The target is a DUF2096 domain-containing protein from Methanobacteriales: MTLPVEQTWFVLVELLTDLRKRDVDVPTSITEDVRLVRTSINFYKSDPENPEMMKELKRINDMLNSIQEELLELAETVSSDYPAQWIEKLKRAARGEEVHRPPQTKSKFIVGAPPGFAAARVHLREPLAEDRVQDIAETHSLIIEFEEDDLIAIYGDSEDIKKGLREIGSFFRE

The starting binder is a 70-residue miniprotein: SYRVTARENPPEGGVDIIARDDDGNEPVIFVDRPAISSLEYQDDNGFAFTVEIADDGTVRPEAVPVPRPN

The predicted pose of the binder on its target:
Amino acid sequence: MTLPVEQTWFVLVELLTDLRKRDVDVPTSITEDVRLVRTSINFYKSDPENPEMMKELKRINDMLNSIQEELLELAETVSSDYPAQWIEKLKRAARGEEVHRPPQTKSKFIVGAPPGFAAARVHLREPLAEDRVQDIAETHSLIIEFEEDDLIAIYGDSEDIKKGLREIGSFFRE
Amino acid sequence: SYRVTARENPPEGGVDIIARDDDGNEPVIFVDRPAISSLEYQDDNGFAFTVEIADDGTVRPEAVPVPRPN
Repeated sequence: MTLPVEQTWFVLVELLTDLRKRDVDVPTSITEDVRLVRTSINFYKSDPENPEMMKELKRINDMLNSIQEELLELAETVSSDYPAQWIEKLKRAARGEEVHRPPQTKSKFIVGAPPGFAAARVHLREPLAEDRVQDIAETHSLIIEFEEDDLIAIYGDSEDIKKGLREIGSFFRE
Repeated sequence: SYRVTARENPPEGGVDIIARDDDGNEPVIFVDRPAISSLEYQDDNGFAFTVEIADDGTVRPEAVPVPRPN
């Protein structure tokens, strides 16, 4: 099930990635915010019927609006016509339309990789503590998502994924 | 098109998964046998593969067709 806030998140990740491909300098603080809001979305999805989650959904929307404003401002530096396509995608996502299409996979992995990211879905032989996996993500500029306690999805630049996978292995040797 | 192979990485104790196309592009992903039982990988450059690592340590990489975008 894909929420409007998830579709918005996917569009913003796609925009961030396209800006980087065009050599626009995207501050790392925006990348960190994108990662934080994904964590908040996953938390919301874990128990969306909880009355306390209305506060979380508001926080998610506020964070997404802030990221959107910053990225669209950067998009204006590309050309006068460049932002319009992204604004249209963001409007469709806000209406609940499926703007991002996840790829079909053979795994239980429901959500596909965002466009412009490399992705790895990793089945671990033993579960890793979430705080250790989050430390790896922060070190290597990765977005990491737990499907199960032993099944994680990793998104980011392909070189960063390579480094993250190597560091995951190091925890099993401690 | 591309091929996916596995190469032993003795200093690390794991396996390098190499995807090589006809143009000489070759992403390399290290997979640690003690940590990882399987991996699915894809990127925006058209490389997609799976790796299964059996309990006996056998590594089976396989290229996967990339789904077409709409």

The site combines a target strand (Gly116 to Leu124), its flanking loops and a helix (Ser158 to Arg173). Binder residues 37 to 43 run alongside that strand. Residues numbered above 100 are the target's, and the rest are the binder's unless noted.

All structures and binding effects here are computed, not measured. Each variant is built on the baseline, the best design so far, which changes only where stated.

## Ala35 and Tyr41

Problem: How does predicted affinity change with valine in place of Ala35 and isoleucine in place of Tyr41?

Solution: It falls sharply, and no reliable pose emerges. In the baseline, Ala35 pairs backbones with Arg125 and touches Phe172, while Tyr41 rests on Ala118. Branched side chains may fit poorly at either spot.

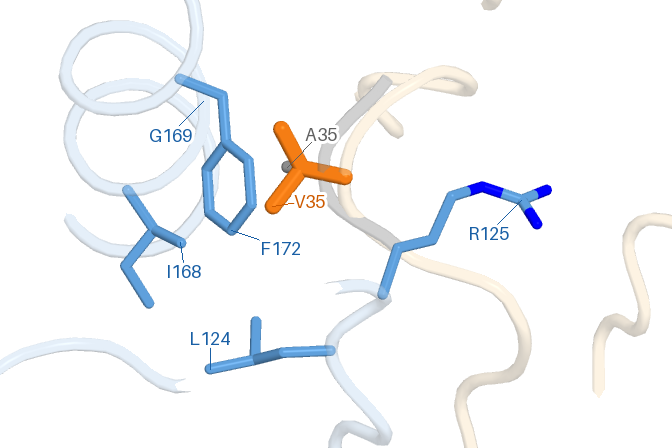
Valine in place of Ala35, overlaid on the baseline pose near Arg125 and Phe172, with the old side chain gray, the new orange and target residues blue. Dashes in these pictures mark polar contacts in a single prediction; the discussion ignores those that don't recur across predictions.

## Asp44 and Ala54

Problem: Up, down or flat: where does predicted binding go with threonine in place of Asp44 and glutamine in place of Ala54?

Solution: Flat. Thr44 trades a salt bridge to the target's Lys21 for packing on Phe117, and Gln54 finds no lasting partner. The bridge looks dispensable.

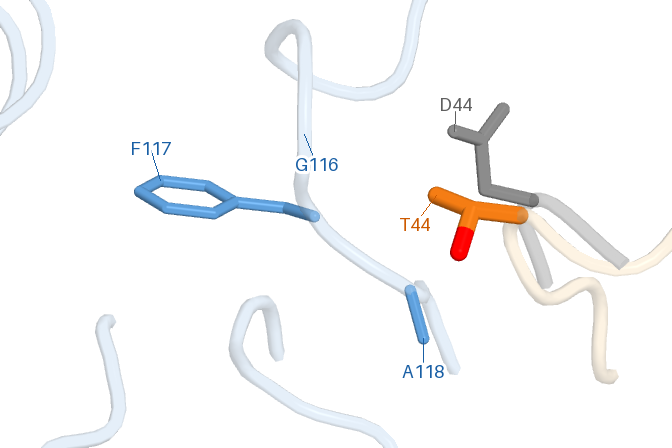
Threonine in place of Asp44 near Gly116 and Phe117, with the old binder overlaid on the new pose.

## Ile36 and Ser37

Problem: What happens to binding with glutamate in place of both Ile36 and Ser37?

Solution: It is predicted to plunge, leaving no trustworthy pose. Ile36 normally lies against Val122, and Ser37 hydrogen-bonds to His123. Burying a charge beside Val122 is a plausible cost.

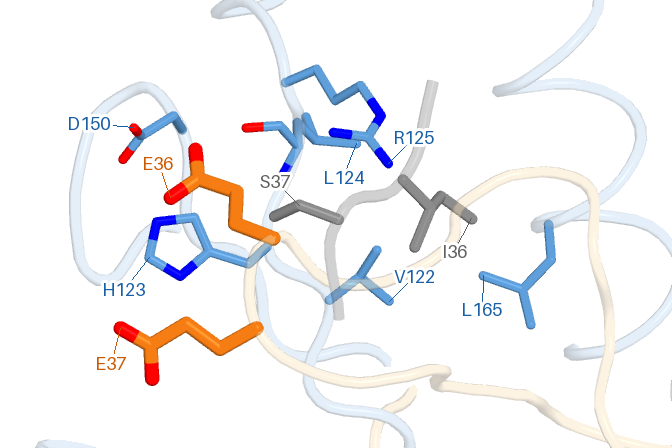
Glutamate in place of Ile36 and Ser37, overlaid on the baseline pose near Val122, His123 and Arg125.

## Val28 and Ile29

Problem: Does glutamine in place of Val28, with aspartate in place of Ile29, hurt binding?

Solution: Yes, badly, in the prediction, and the pose becomes uncertain. Val28 bonds to Lys162 through its backbone, while Ile29 only grazes Lys162 and Leu165. These greasy residues may help support the binder's own fold.

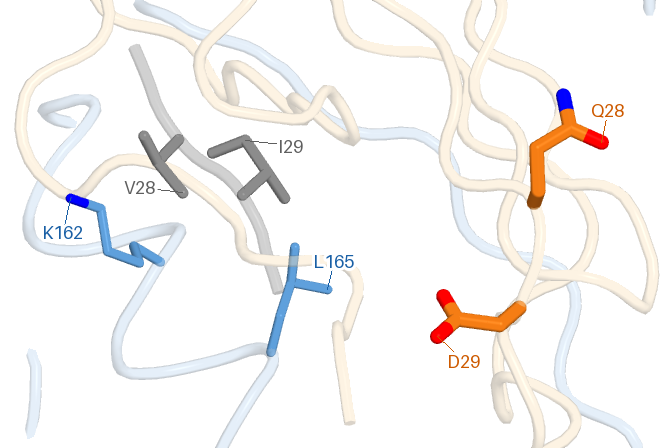
Glutamine in place of Val28 and aspartate in place of Ile29, overlaid on the baseline pose near Lys162 and Leu165.

## Phe30 and Asn70

Problem: Describe the change in predicted affinity with aspartate in place of Phe30 and glutamine in place of Asn70.

Solution: It drops steeply. Asp30 gains a salt bridge to Arg166, where the ring used to pack, but Leu39 loses Leu165. Position 70 stays off the target, suggesting that a charge pair cannot replace the ring's bulk.

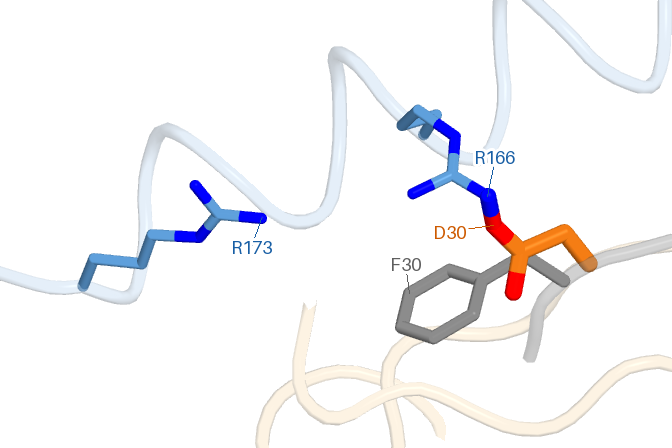
Aspartate in place of Phe30, near Arg166 and Arg173.

## Ile29 and Asp43

Problem: Is predicted binding up, down or flat with glutamate in place of Ile29 and leucine in place of Asp43?

Solution: Down. Glu29 bridges to Arg166, but Leu43 loosens the contact with Ala118, and Leu39 shifts from Leu165 to Val122. Both acids tried at 29 accompany losses, hinting that it prefers a hydrophobic residue.

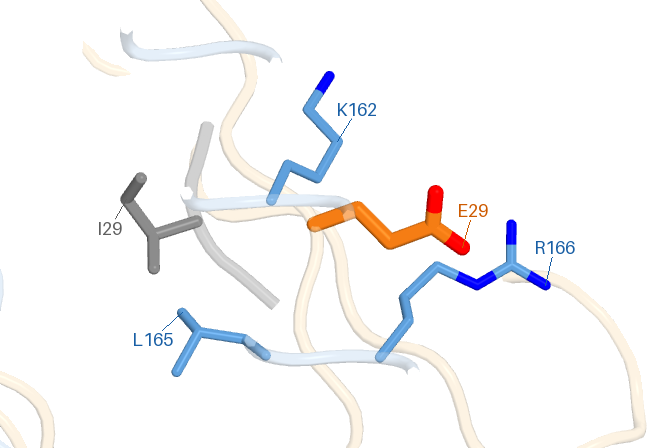
Glutamate in place of Ile29, near Lys162, Leu165 and Arg166.

## Ser37 and Asp44

Problem: What becomes of binding with valine in place of Ser37 and asparagine in place of Asp44?

Solution: It is expected to stay put. Val37 keeps the backbone pairing with His123, so serine's hydroxyl seems optional. Asn44 gives up the target's Lys21 for a hydrogen bond to Gly116, while Ile53 and Asp55 release Arg125.

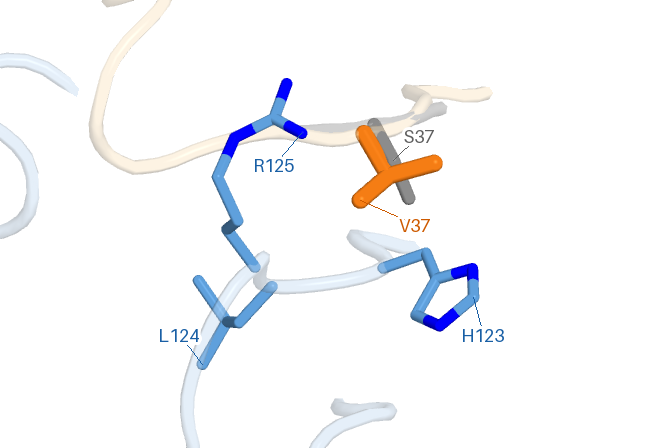
Valine in place of Ser37, near His123 and Arg125.

## Ala54 and Asn70

Problem: Does glutamate in place of both Ala54 and Asn70 hurt binding?

Solution: No, predicted binding is essentially unchanged. Position 54 still only brushes Arg125 and position 70 stays clear, so neither charge finds a partner.

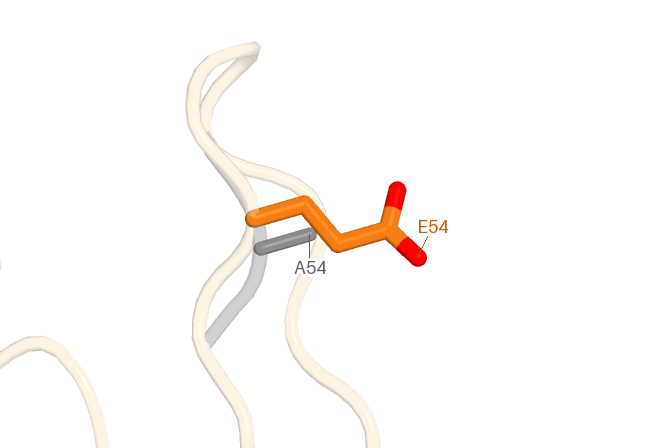
Glutamate in place of Ala54, with no target residue close enough to draw.

## Val28 and Asp44

Problem: How does predicted affinity respond to isoleucine in place of Val28 and asparagine in place of Asp44?

Solution: It rises, and this variant becomes the baseline. Ile28 packs against Lys162, replacing a backbone hydrogen bond. Asn44 leaves the target's Lys21 and bonds to the backbone of Pro114, Gly116 and Phe117, a natural job for an amide. Asn44 also appeared in a flat variant, so the gain may need Ile28.

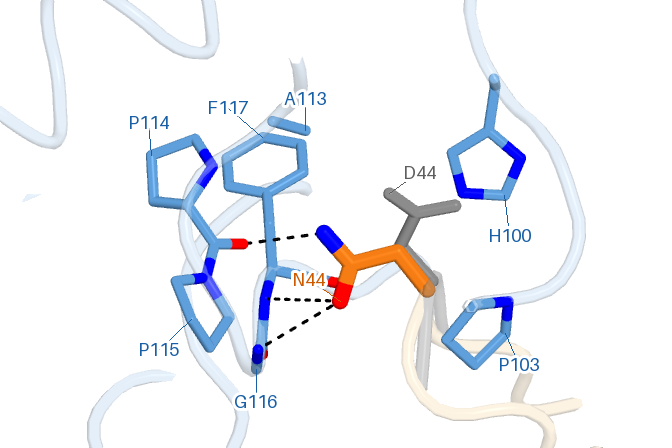
Asparagine in place of Asp44 near Pro114, Gly116 and Phe117, with the old binder overlaid on the new pose.

## Glu8 and Ile36

Problem: Up, down or flat: what is predicted for aspartate in place of Glu8 and methionine in place of Ile36?

Solution: Up, and both swaps join the baseline. Flexible Met36 keeps Val122 and also reaches Leu165. Nearby, Asp16 gains a salt bridge to Lys162 as Glu12 loses its bridge to Arg166. Position 8 makes no steady contact, so methionine is the likelier cause, though it is never tested alone.

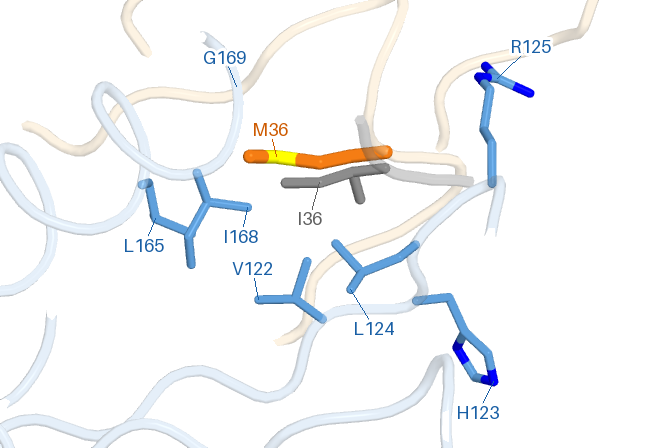
Methionine in place of Ile36, near Val122 and Leu165.

## Asn9 and Pro67

Problem: What happens to binding with phenylalanine in place of both Asn9 and Pro67?

Solution: It is predicted to hold level. Phe9 settles on Arg166, which asparagine only skimmed, and position 67 remains off the target. The added packing brings no evident benefit.

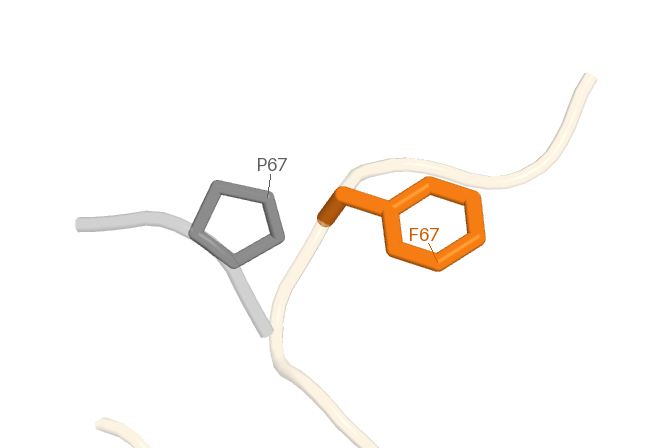
Phenylalanine in place of Pro67, with the old binder overlaid on the new pose and no target residue close enough to draw.

## Pro11 and Ile53

Problem: Does aspartate in place of both Pro11 and Ile53 hurt binding?

Solution: Yes, the modelled loss is large. Asp53 trades a backbone hydrogen bond to Arg125 for a salt bridge, but Asp11 abandons proline's packing on Arg173. Asp16 and Ile28 also lose Lys162. The swaps may unsettle the binder's loop or core.

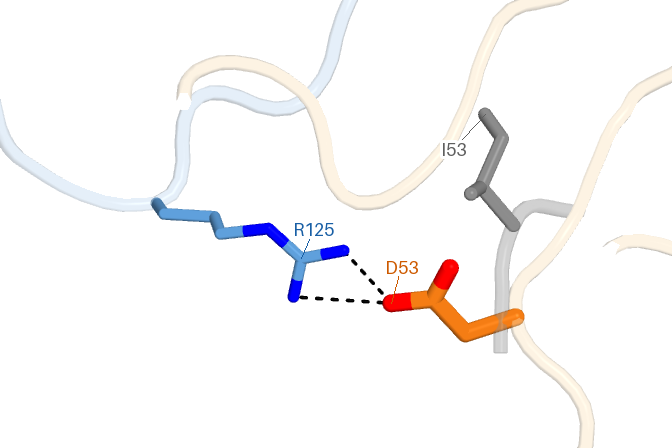
Aspartate in place of Ile53, near Arg125.

## Leu39 and Glu40

Problem: Describe the change in predicted affinity with glycine in place of Leu39 and arginine in place of Glu40.

Solution: It falls heavily, with no dependable pose. Glycine removes the side chain touching Ala120, Val122 and Leu165, while arginine puts a like charge where Glu40 bridged to Arg121. Either could be responsible.

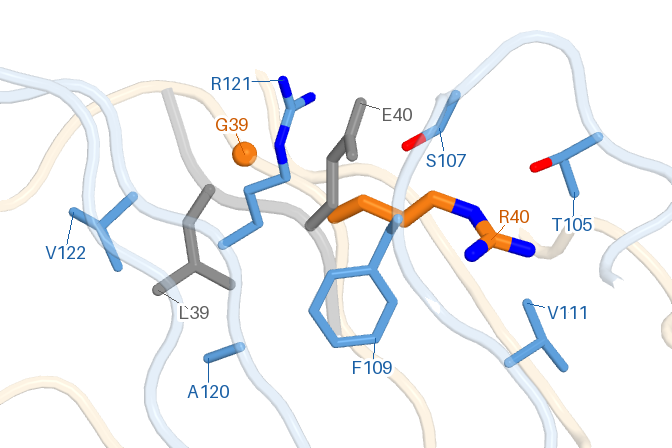
Glycine in place of Leu39 and arginine in place of Glu40, overlaid on the baseline pose near Ala120, Arg121 and Val122.

## Gln42 and Ile53

Problem: Is predicted binding up, down or flat with leucine in place of both Gln42 and Ile53?

Solution: Down. Leu42 moves from Val111 to Phe109, Ile110 and Gly112, and both positions keep their backbone bonds. However, Phe30 loses Leu165, Leu39 loses Ala120 and Ile28 loses Lys162, which may outweigh the new packing.

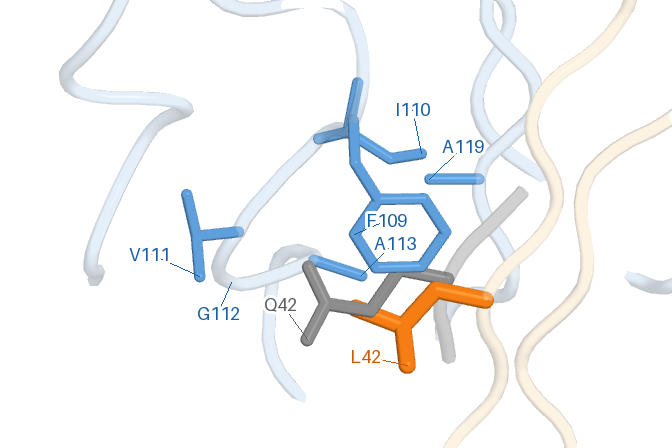
Leucine in place of Gln42, near Phe109, Ile110, Val111 and Gly112.

## Leu39 and Ile53

Problem: What happens to binding with isoleucine in place of Leu39 and leucine in place of Ile53?

Solution: It is predicted to go down. Ile39 keeps Val122 but misses Ala120 and Leu165, suggesting that shape matters here. Leu53 retains its bond to Arg125, yet every variant replacing Ile53 fares worse, so it may share the blame.

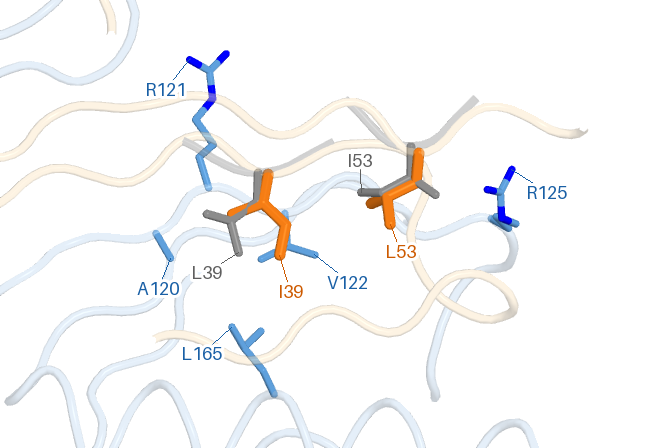
Isoleucine in place of Leu39 and leucine in place of Ile53, near Ala120, Val122, Arg125 and Leu165.

## What this target wants

The best design carries Asp8, Ile28, Met36 and Asn44, and is predicted to bind far better than the start: SYRVTARDNPPEGGVDIIARDDDGNEPIIFVDRPAMSSLEYQDNNGFAFTVEIADDGTVRPEAVPVPRPN

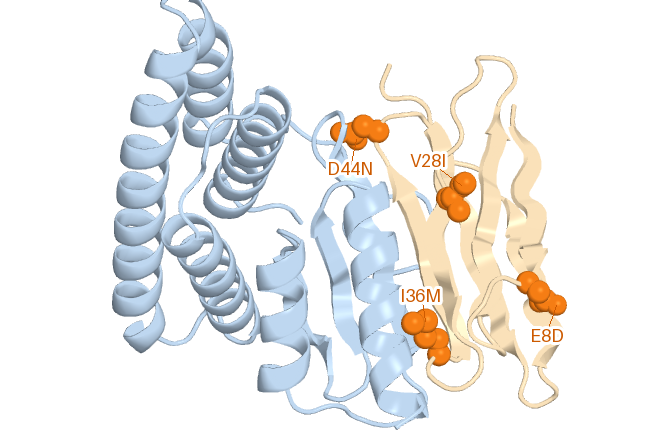
The final complex, with the target pale blue, the binder pale orange and the changed side chains as orange spheres.

The predictions favor backbone pairing from binder residues 35 to 42 along the target's Ala119 to Arg125. Beside that seam, they favor hydrophobic side chains on the patch around Val122 and Leu165: Phe30, Met36 and Leu39, with Ile28 against Lys162. Around the rim, the favored design sets Asp16, Asp32, Glu40 and Asp55 against Lys162, Arg173, Arg121 and Arg125, respectively, and Asn44 against the backbone near Pro114.

Since swaps come in pairs, individual preferences are inferences. Still, the predictions favor keeping Ala35 small and retaining Pro11, Ile29, Tyr41 and Ile53, while positions 54, 67 and 70 look tolerant. Above all, they argue against trading hydrophobic residues for acids, even when this arginine-rich surface offers a salt bridge in return.